# Side-chain preferences of a nanobody modelled against toluene-4-monooxygenase system protein D

Target, toluene-4-monooxygenase system protein D: MKTVEKLEEGLVGPVLRGVDADIIDAVIAAAEIDNPDREVVVEDRGGYVRVHARGRFRLTRETMERILGRPFELRELEPSLSAFAGHVETGDEEWVWRLHTAAREG

Starting nanobody: EVQLVESGGGLVQPGGSLRLSCAASGFTFSPIPMGWFRQAPGQEREFVALISNYSGNTDYSDSARGRFTISRDNAKNTVYLQMNSLKPEDTGVYFCAATLFLRLRSPRDYEYWGQGTQVTVSS

Backbone model:
Amino acid sequence: MKTVEKLEEGLVGPVLRGVDADIIDAVIAAAEIDNPDREVVVEDRGGYVRVHARGRFRLTRETMERILGRPFELRELEPSLSAFAGHVETGDEEWVWRLHTAAREG
Amino acid sequence: EVQLVESGGGLVQPGGSLRLSCAASGFTFSPIPMGWFRQAPGQEREFVALISNYSGNTDYSDSARGRFTISRDNAKNTVYLQMNSLKPEDTGVYFCAATLFLRLRSPRDYEYWGQGTQVTVSS
Repeated sequence: MKTVEKLEEGLVGPVLRGVDADIIDAVIAAAEIDNPDREVVVEDRGGYVRVHARGRFRLTRETMERILGRPFELRELEPSLSAFAGHVETGDEEWVWRLHTAAREG
Repeated sequence: EVQLVESGGGLVQPGGSLRLSCAASGFTFSPIPMGWFRQAPGQEREFVALISNYSGNTDYSDSARGRFTISRDNAKNTVYLQMNSLKPEDTGVYFCAATLFLRLRSPRDYEYWGQGTQVTVSS
């Protein structure tokens, strides 16, 4: 993980807060597994943590379940998800953050 | 390649203190959950302490609680174990370990291991 004081332009992903430290720890760990082709950037601002990657950030139910050691639905992120950078597409098996609402096909 | 290198072990009198360090390299700079284990001659490795990857949540064995403190400095990729009020029973080889899973105390659940550093507590 790299912690930076200033996010680079083009970073997308969740902004987390809350009292559920296991969920936050799991998202940070899962980010590496689910985004192996990208550098994960974690910024801790005392009350919020940003977990981002350039251009595209993916988080999967499977990885979260493995890390937590229990069943997990991605909707369980919602209480901890205070904001996000980019646009998020949600589904049962994965959530994907990406830049802008650019057209899906060129 | 991933490497964990322990240091800070040595010979100390009962009641003394030592600070162990575990320098991690070869990771892509993402913090991962880490722990300390120890092994006395003729015994299996036993859990001493763990620390989460980000939140700083810790857990300790009953024998360590109140005397040992695990901490981490993610900027230096280093985990520490401050050991106070040392007893002869604390003698052993101390290993740093890392895992992707949270809150696990079993050596079987840790994927990466250092080579260990000797701690000897003797009069």

The modelled site was mostly helical. One stretch of the target presented acidic Asp22, Asp25 and Glu32 among nonpolar Ala21, Ile24, Ala26, Ile28, Ala29 and Ile33, and another supplied Arg66, Ile67 and Leu68. Strand residues Val42, Asp44 and Val49 and loop residue Val40 completed the surface.

In the starting binder, the CDR1 loop met target Glu32, CDR2 gathered around Asp25 and reached the strands, and CDR3 spanned the surface from Asp22 to Ile67. Residues are numbered sequentially along each chain, not by an antibody scheme. All structures and outcomes were computed: prediction, rather than an assay, settled every comparison.

## Trial 1: F101N

Binder Phe101, in CDR3, lay against target Arg66 and Ile67 and was replaced with the smaller, polar asparagine. The variant came out behind the starting design in the prediction and was dropped. It could not be placed reliably on the target, so its contacts were unknown, but a short amide probably matched this patch less well than the phenyl ring.

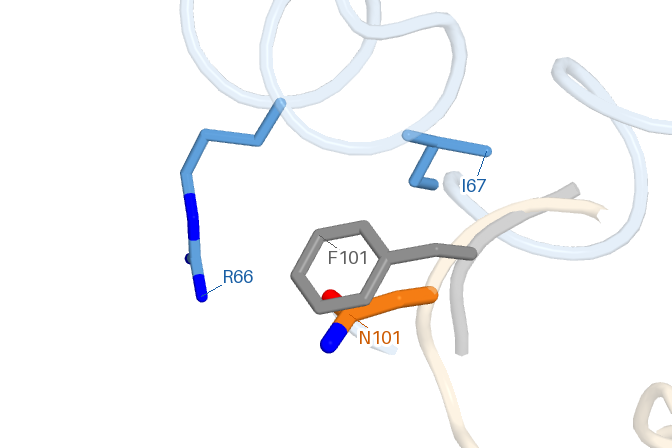
F101N laid onto the earlier design's pose near target Arg66 and Ile67, with the old side chain gray, the new one orange and target residues blue. Here and below, any dashes link polar atoms that lie close in one sampled model; the description keeps to bonds found in a majority of the models.

## Trial 2: I32Y

Tyrosine replaced binder Ile32, a CDR1 residue with no consistent target contact. This mutation was computed to be strongly favorable and was carried forward. The tyrosine made no steady contact either, but binder Pro31 now met target Glu32 and binder Leu100 met target Ala29, while binder Ser52 lost its hydrogen bond to target Asp25. The benefit may have been indirect, arising from how the loops were seated.

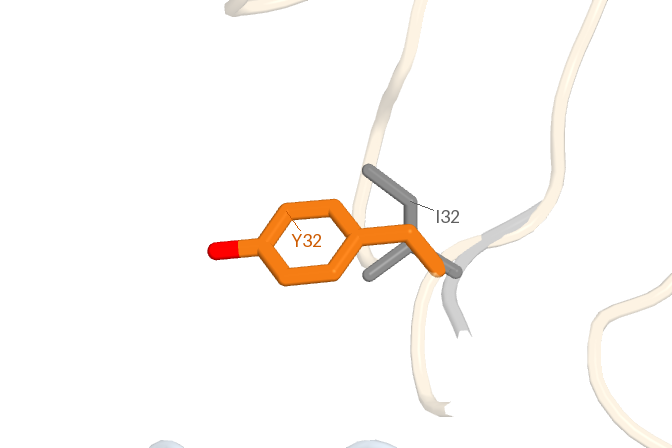
I32Y, with no target residue close enough to be drawn.

## Trial 3: Y54R

Binder Tyr54, in CDR2, rested on target Ile24, Ile28, Asp44 and Val49, hydrogen bonding to Asp44 and, through its backbone, to Asp25. With arginine there, the design came out far behind the best design so far in the prediction. No dependable pose emerged. Despite the nearby acids, a flexible, charged chain was probably a poor substitute for a ring on this largely nonpolar patch.

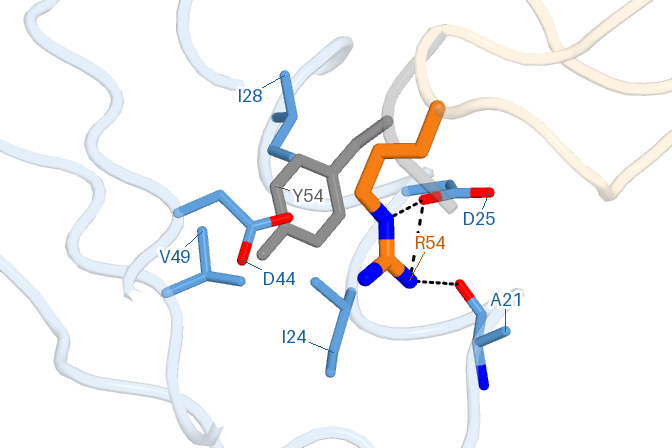
Y54R with target Ala21, Ile24, Asp25, Ile28, Asp44 and Val49.

## Trial 4: Y54H

The same tyrosine, lying between the target's helix and strands, was changed to the smaller aromatic histidine. The two designs were about level in the prediction, and tyrosine stayed. Histidine touched target Ile28, Asp44 and Val49 and kept a hydrogen bond to Asp44, but lacked the Ile24 contact and the backbone bond to Asp25. A flat ring apparently preserved enough of the fit.

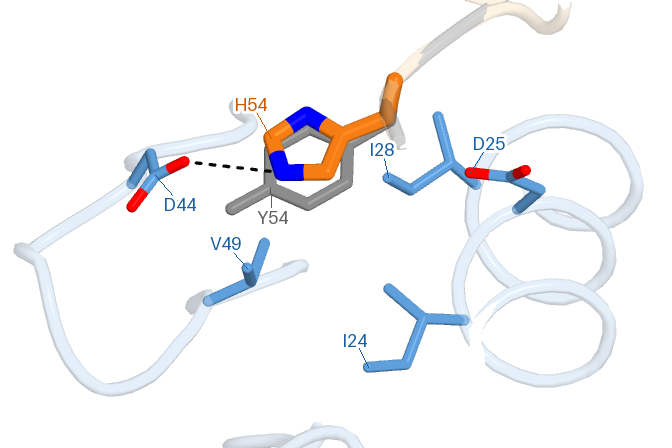
Y54H with target Ile24, Asp25, Ile28, Asp44 and Val49.

## Trial 5: N53E

Binder Asn53, in CDR2, sat against target Asp25 and hydrogen bonded to its backbone. Mutation to glutamate was computed to be strongly unfavorable and was discarded. The variant's placement was uncertain. Glutamate is longer, lacks the amide's hydrogen bond donor and would bring negative charge beside Asp25, any of which could have contributed.

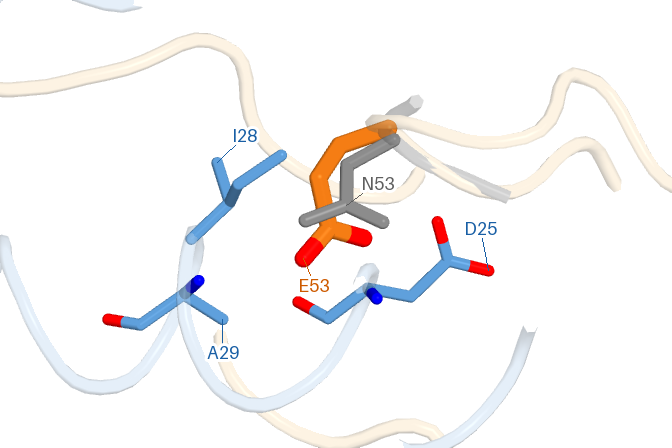
N53E laid onto the earlier design's pose, with target Asp25, Ile28 and Ala29.

## Trial 6: R103E

Glutamate reversed the charge of binder Arg103, a CDR3 residue that formed a salt bridge with target Asp22. The prediction put this variant far behind, so arginine remained. No reliable arrangement of the complex was found, plausibly because an attraction to Asp22 had become a repulsion.

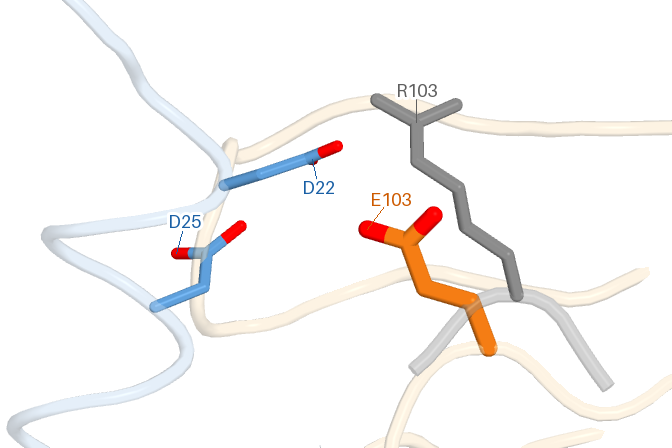
R103E laid onto the earlier design's pose, with target Asp22 and Asp25.

## Trial 7: Y54F

Phenylalanine removed the hydroxyl of binder Tyr54, whose side chain hydrogen bonded to target Asp44. The change was computed to be roughly neutral and was not adopted. The ring still covered target Ile24, Ile28, Asp44 and Val49, and the backbone bond to Asp25 persisted, suggesting that the ring mattered more than the hydroxyl.

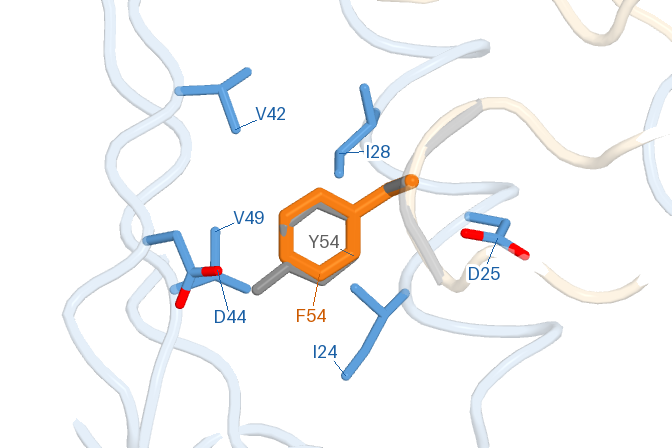
Y54F with target Ile24, Asp25, Ile28, Val42, Asp44 and Val49.

## Trial 8: F101W

Binder Phe101, which touched target Arg66 and Ile67, was enlarged to tryptophan. This design came out behind in the prediction and was set aside. Tryptophan kept both contacts and also reached target Ile33, so the contacts alone did not explain the result. Taken with asparagine, it suggested a preference for the size and shape of phenylalanine.

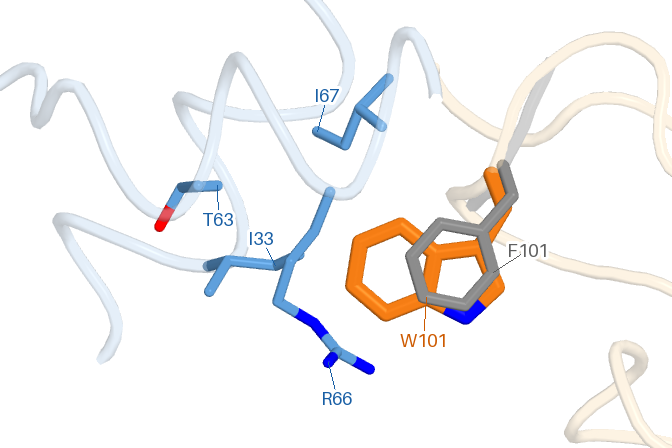
F101W with target Ile33, Thr63, Arg66 and Ile67.

## Trial 9: R103L

Uncharged leucine took the place of binder Arg103, the salt bridge partner of target Asp22. The computed effect was strongly unfavorable, and arginine was retained. Leucine found no lasting contact with the target. Since removing the charge was costly, as reversing it had been, the arginine itself probably contributed at this acidic spot.

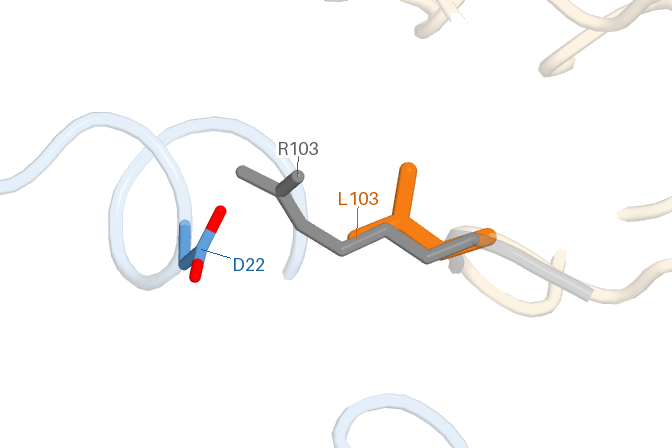
R103L beside target Asp22.

## Trial 10: N53S

Binder Asn53, hydrogen bonded to the backbone of target Asp25, was shortened to serine. The variant fell far behind in the prediction and was not kept. Serine only grazed Asp25. Elsewhere, binder Ser52 regained its bond to Asp25, and binder Tyr54 lost its bond to target Asp44. Both substitutions at position 53 pointed to a need for asparagine's particular reach and amide group.

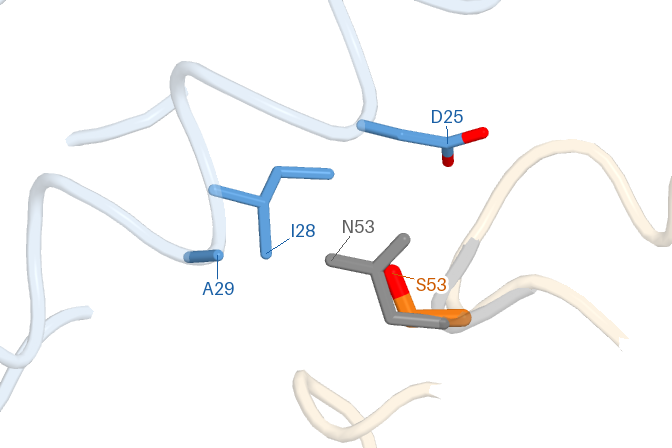
N53S with target Asp25, Ile28 and Ala29.

## Trial 11: L102Y

Binder Leu102, in CDR3, nestled among target Asp22, Asp25, Ala26 and Ile67 and shared a backbone-to-backbone hydrogen bond with Ile67. Tyrosine here was computed to be strongly unfavorable, and leucine stayed. Only the Asp25 contact survived, and the backbone bond was gone. The long, polar-tipped ring probably could not fit where leucine had.

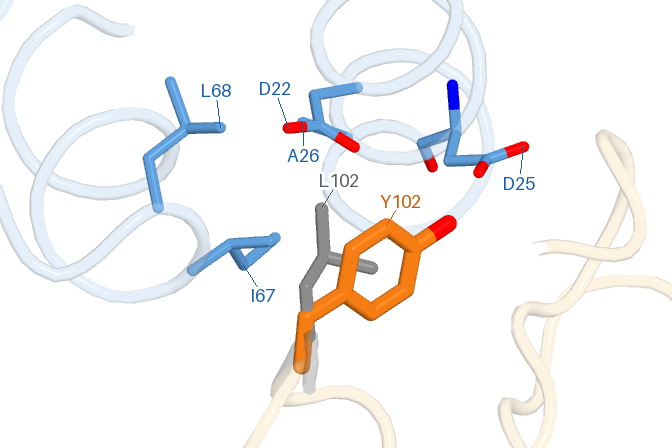
L102Y with target Asp22, Asp25, Ala26, Ile67 and Leu68.

## Trial 12: L102F

Phenylalanine was substituted for the same leucine, which bridged the target's two helical stretches. It came out behind the best design so far in the prediction and was dropped. The ring touched target Asp25, Ala26 and Ile67 but lost the Asp22 contact and the backbone bond to Ile67. Aromatic bulk seemed to disturb the fit, though less severely without a hydroxyl.

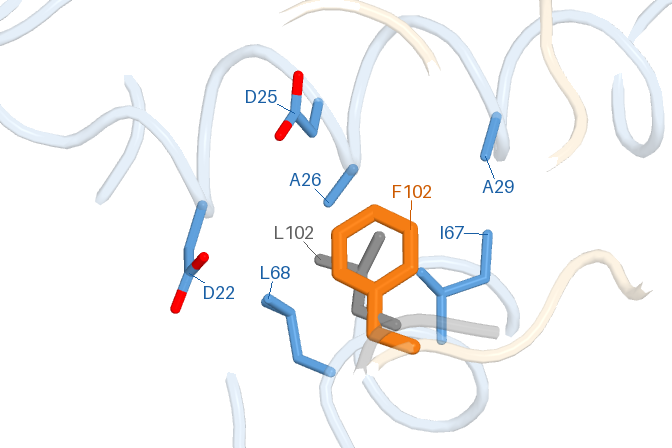
L102F with target Asp22, Asp25, Ala26, Ala29, Ile67 and Leu68.

## Trial 13: Y54S

Serine replaced binder Tyr54, keeping a hydroxyl but removing the ring that lay over target Ile24, Ile28, Asp44 and Val49. In the prediction the variant came out far behind, and it was discarded. It had no trustworthy pose. Because histidine and phenylalanine were tolerated while arginine and serine were not, an aromatic ring appeared to be the shared requirement.

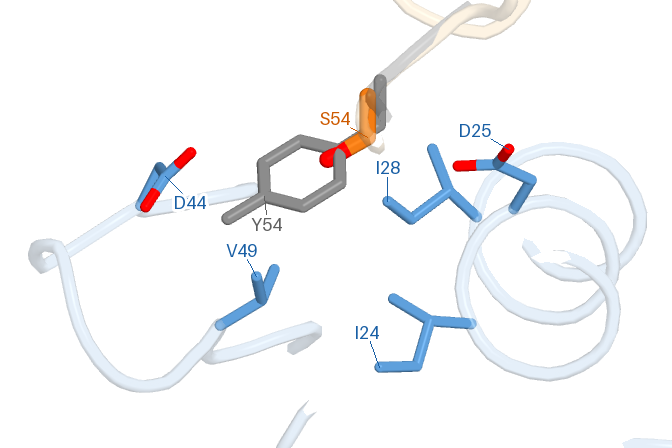
Y54S with target Ile24, Asp25, Ile28, Asp44 and Val49.

## Trial 14: P31I

Binder Pro31, in CDR1, touched target Glu32 and was changed to isoleucine. The variant came out ahead in the prediction and became the best design so far, with I32Y retained. Isoleucine reached target Ile28, Val40 and Val42, and covering this nonpolar cluster was the likely benefit. Binder Ser52 also recovered its bond to target Asp25 and binder Leu100 met target Glu32, while binder Tyr54 lost its bond to target Asp44.

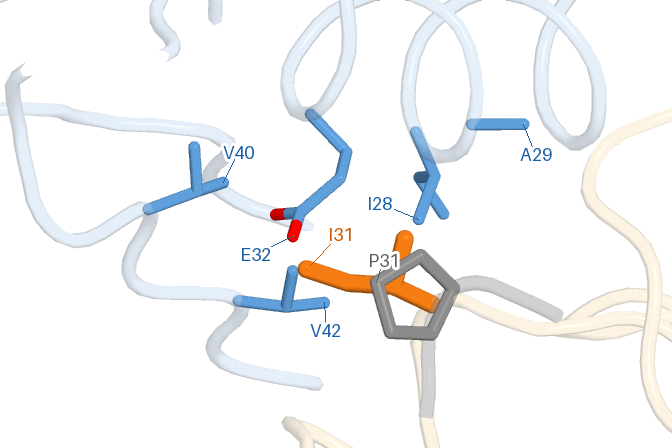
P31I with target Ile28, Ala29, Glu32, Val40 and Val42.

## Trial 15: S52R

Arginine replaced binder Ser52, a CDR2 residue hydrogen bonded to target Asp25. The mutation was computed to be unfavorable and was not retained. Arginine formed salt bridges with target Asp22 and Asp25, and binder Tyr54 bonded to target Asp44 again, but binder Ile31 lost touch with target Val40 and Val42. Accommodating the long side chain may have shifted the binder, costing more in nonpolar packing than the charge pairs returned.

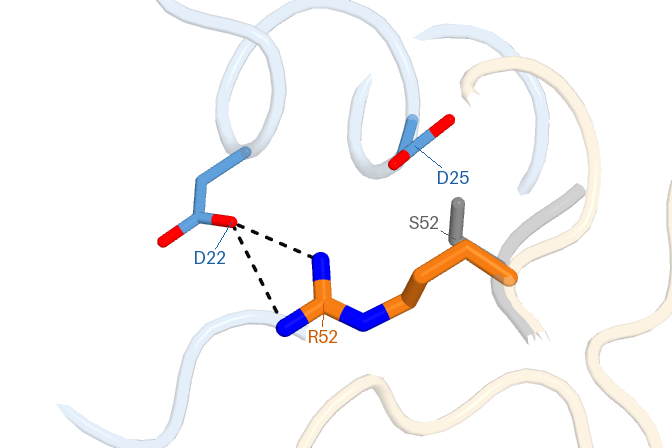
S52R with target Asp22 and Asp25.

## Trial 16: L104A

Binder Leu104, in CDR3, had no persistent target contact and was trimmed to alanine. The change was computed to be favorable and joined I32Y and P31I in the best design so far. Alanine made no steady contact either, so the contacts offered no explanation. An effect on the conformation of CDR3 was one possibility.

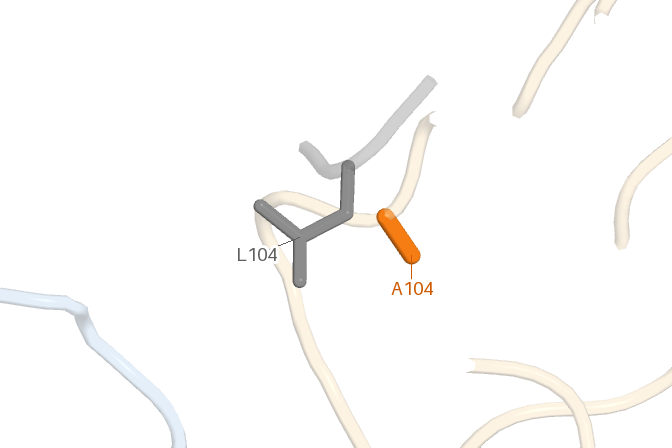
L104A, with no target residue near enough to be drawn.

## Trial 17: Y54F

Phenylalanine was tried again at binder Tyr54, which still lay on target Ile24, Ile28, Asp44 and Val49 but now lacked a hydrogen bond to Asp44. The prediction was essentially unchanged, and tyrosine was kept. Phenylalanine reproduced the packing and the backbone bond to target Asp25, again implying that the hydroxyl added little.

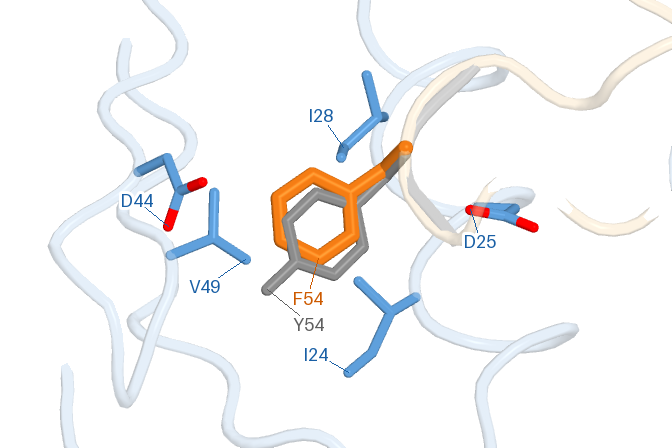
Y54F with target Ile24, Asp25, Ile28, Asp44 and Val49.

## Trial 18: S55M

Binder Ser55, in CDR2, hydrogen bonded to target Asp25 through both its side chain and its backbone. A methionine variant came out behind in the prediction, so serine remained. Methionine kept the backbone bond and touched target Ala21, Ile24 and Asp25, but this added packing apparently did not repay the loss of the hydroxyl's bond.

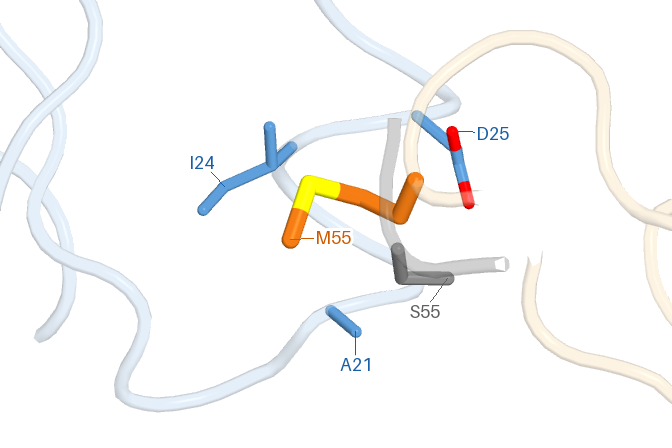
S55M with target Ala21, Ile24 and Asp25.

## The final design and the target's preferences

The best design overall carried P31I, I32Y and L104A. It came out far ahead of the start in the prediction, with a confidently modelled interface.

Final nanobody: EVQLVESGGGLVQPGGSLRLSCAASGFTFSIYPMGWFRQAPGQEREFVALISNYSGNTDYSDSARGRFTISRDNAKNTVYLQMNSLKPEDTGVYFCAATLFLRARSPRDYEYWGQGTQVTVSS

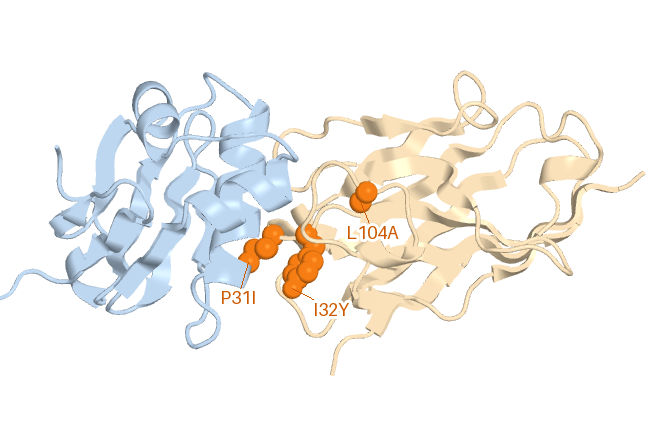
The whole final complex, with the target pale blue, the binder pale orange and the side chains that differ from the start as orange spheres.

In CDR1, the predictions favored a branched hydrophobic residue at binder position 31, where isoleucine covered target Ile28, Glu32, Val40 and Val42. They also favored tyrosine at 32, which touched and hydrogen bonded to target Glu32 in the final model, although it had not when introduced.

In CDR2, they favored compact hydrogen bond donors around target Asp25, namely binder Ser52, Asn53 and Ser55, and an aromatic ring at 54 over target Ile28 and Val49. Binder Asn57 bonded to target Asp22 but was never varied.

In CDR3, they favored phenylalanine at 101 against target Arg66 and Ile67, leucine at 102 with its backbone bond to Ile67, and alanine over leucine at 104. Arginine was preferred at 103, although its salt bridge was not among the final model's contacts. Binder Leu100, also never varied, lay on target Ala29, Glu32 and Ile33.

The predictions disfavored acidic residues at binder positions 53 and 103, serine at 53, leucine at 103, loss of the ring at 54 or 101, and aromatic bulk at 102. Larger side chains at 52, 55 and 101 added contacts yet came out behind, so a close fit appeared to count for more on this target than extra reach.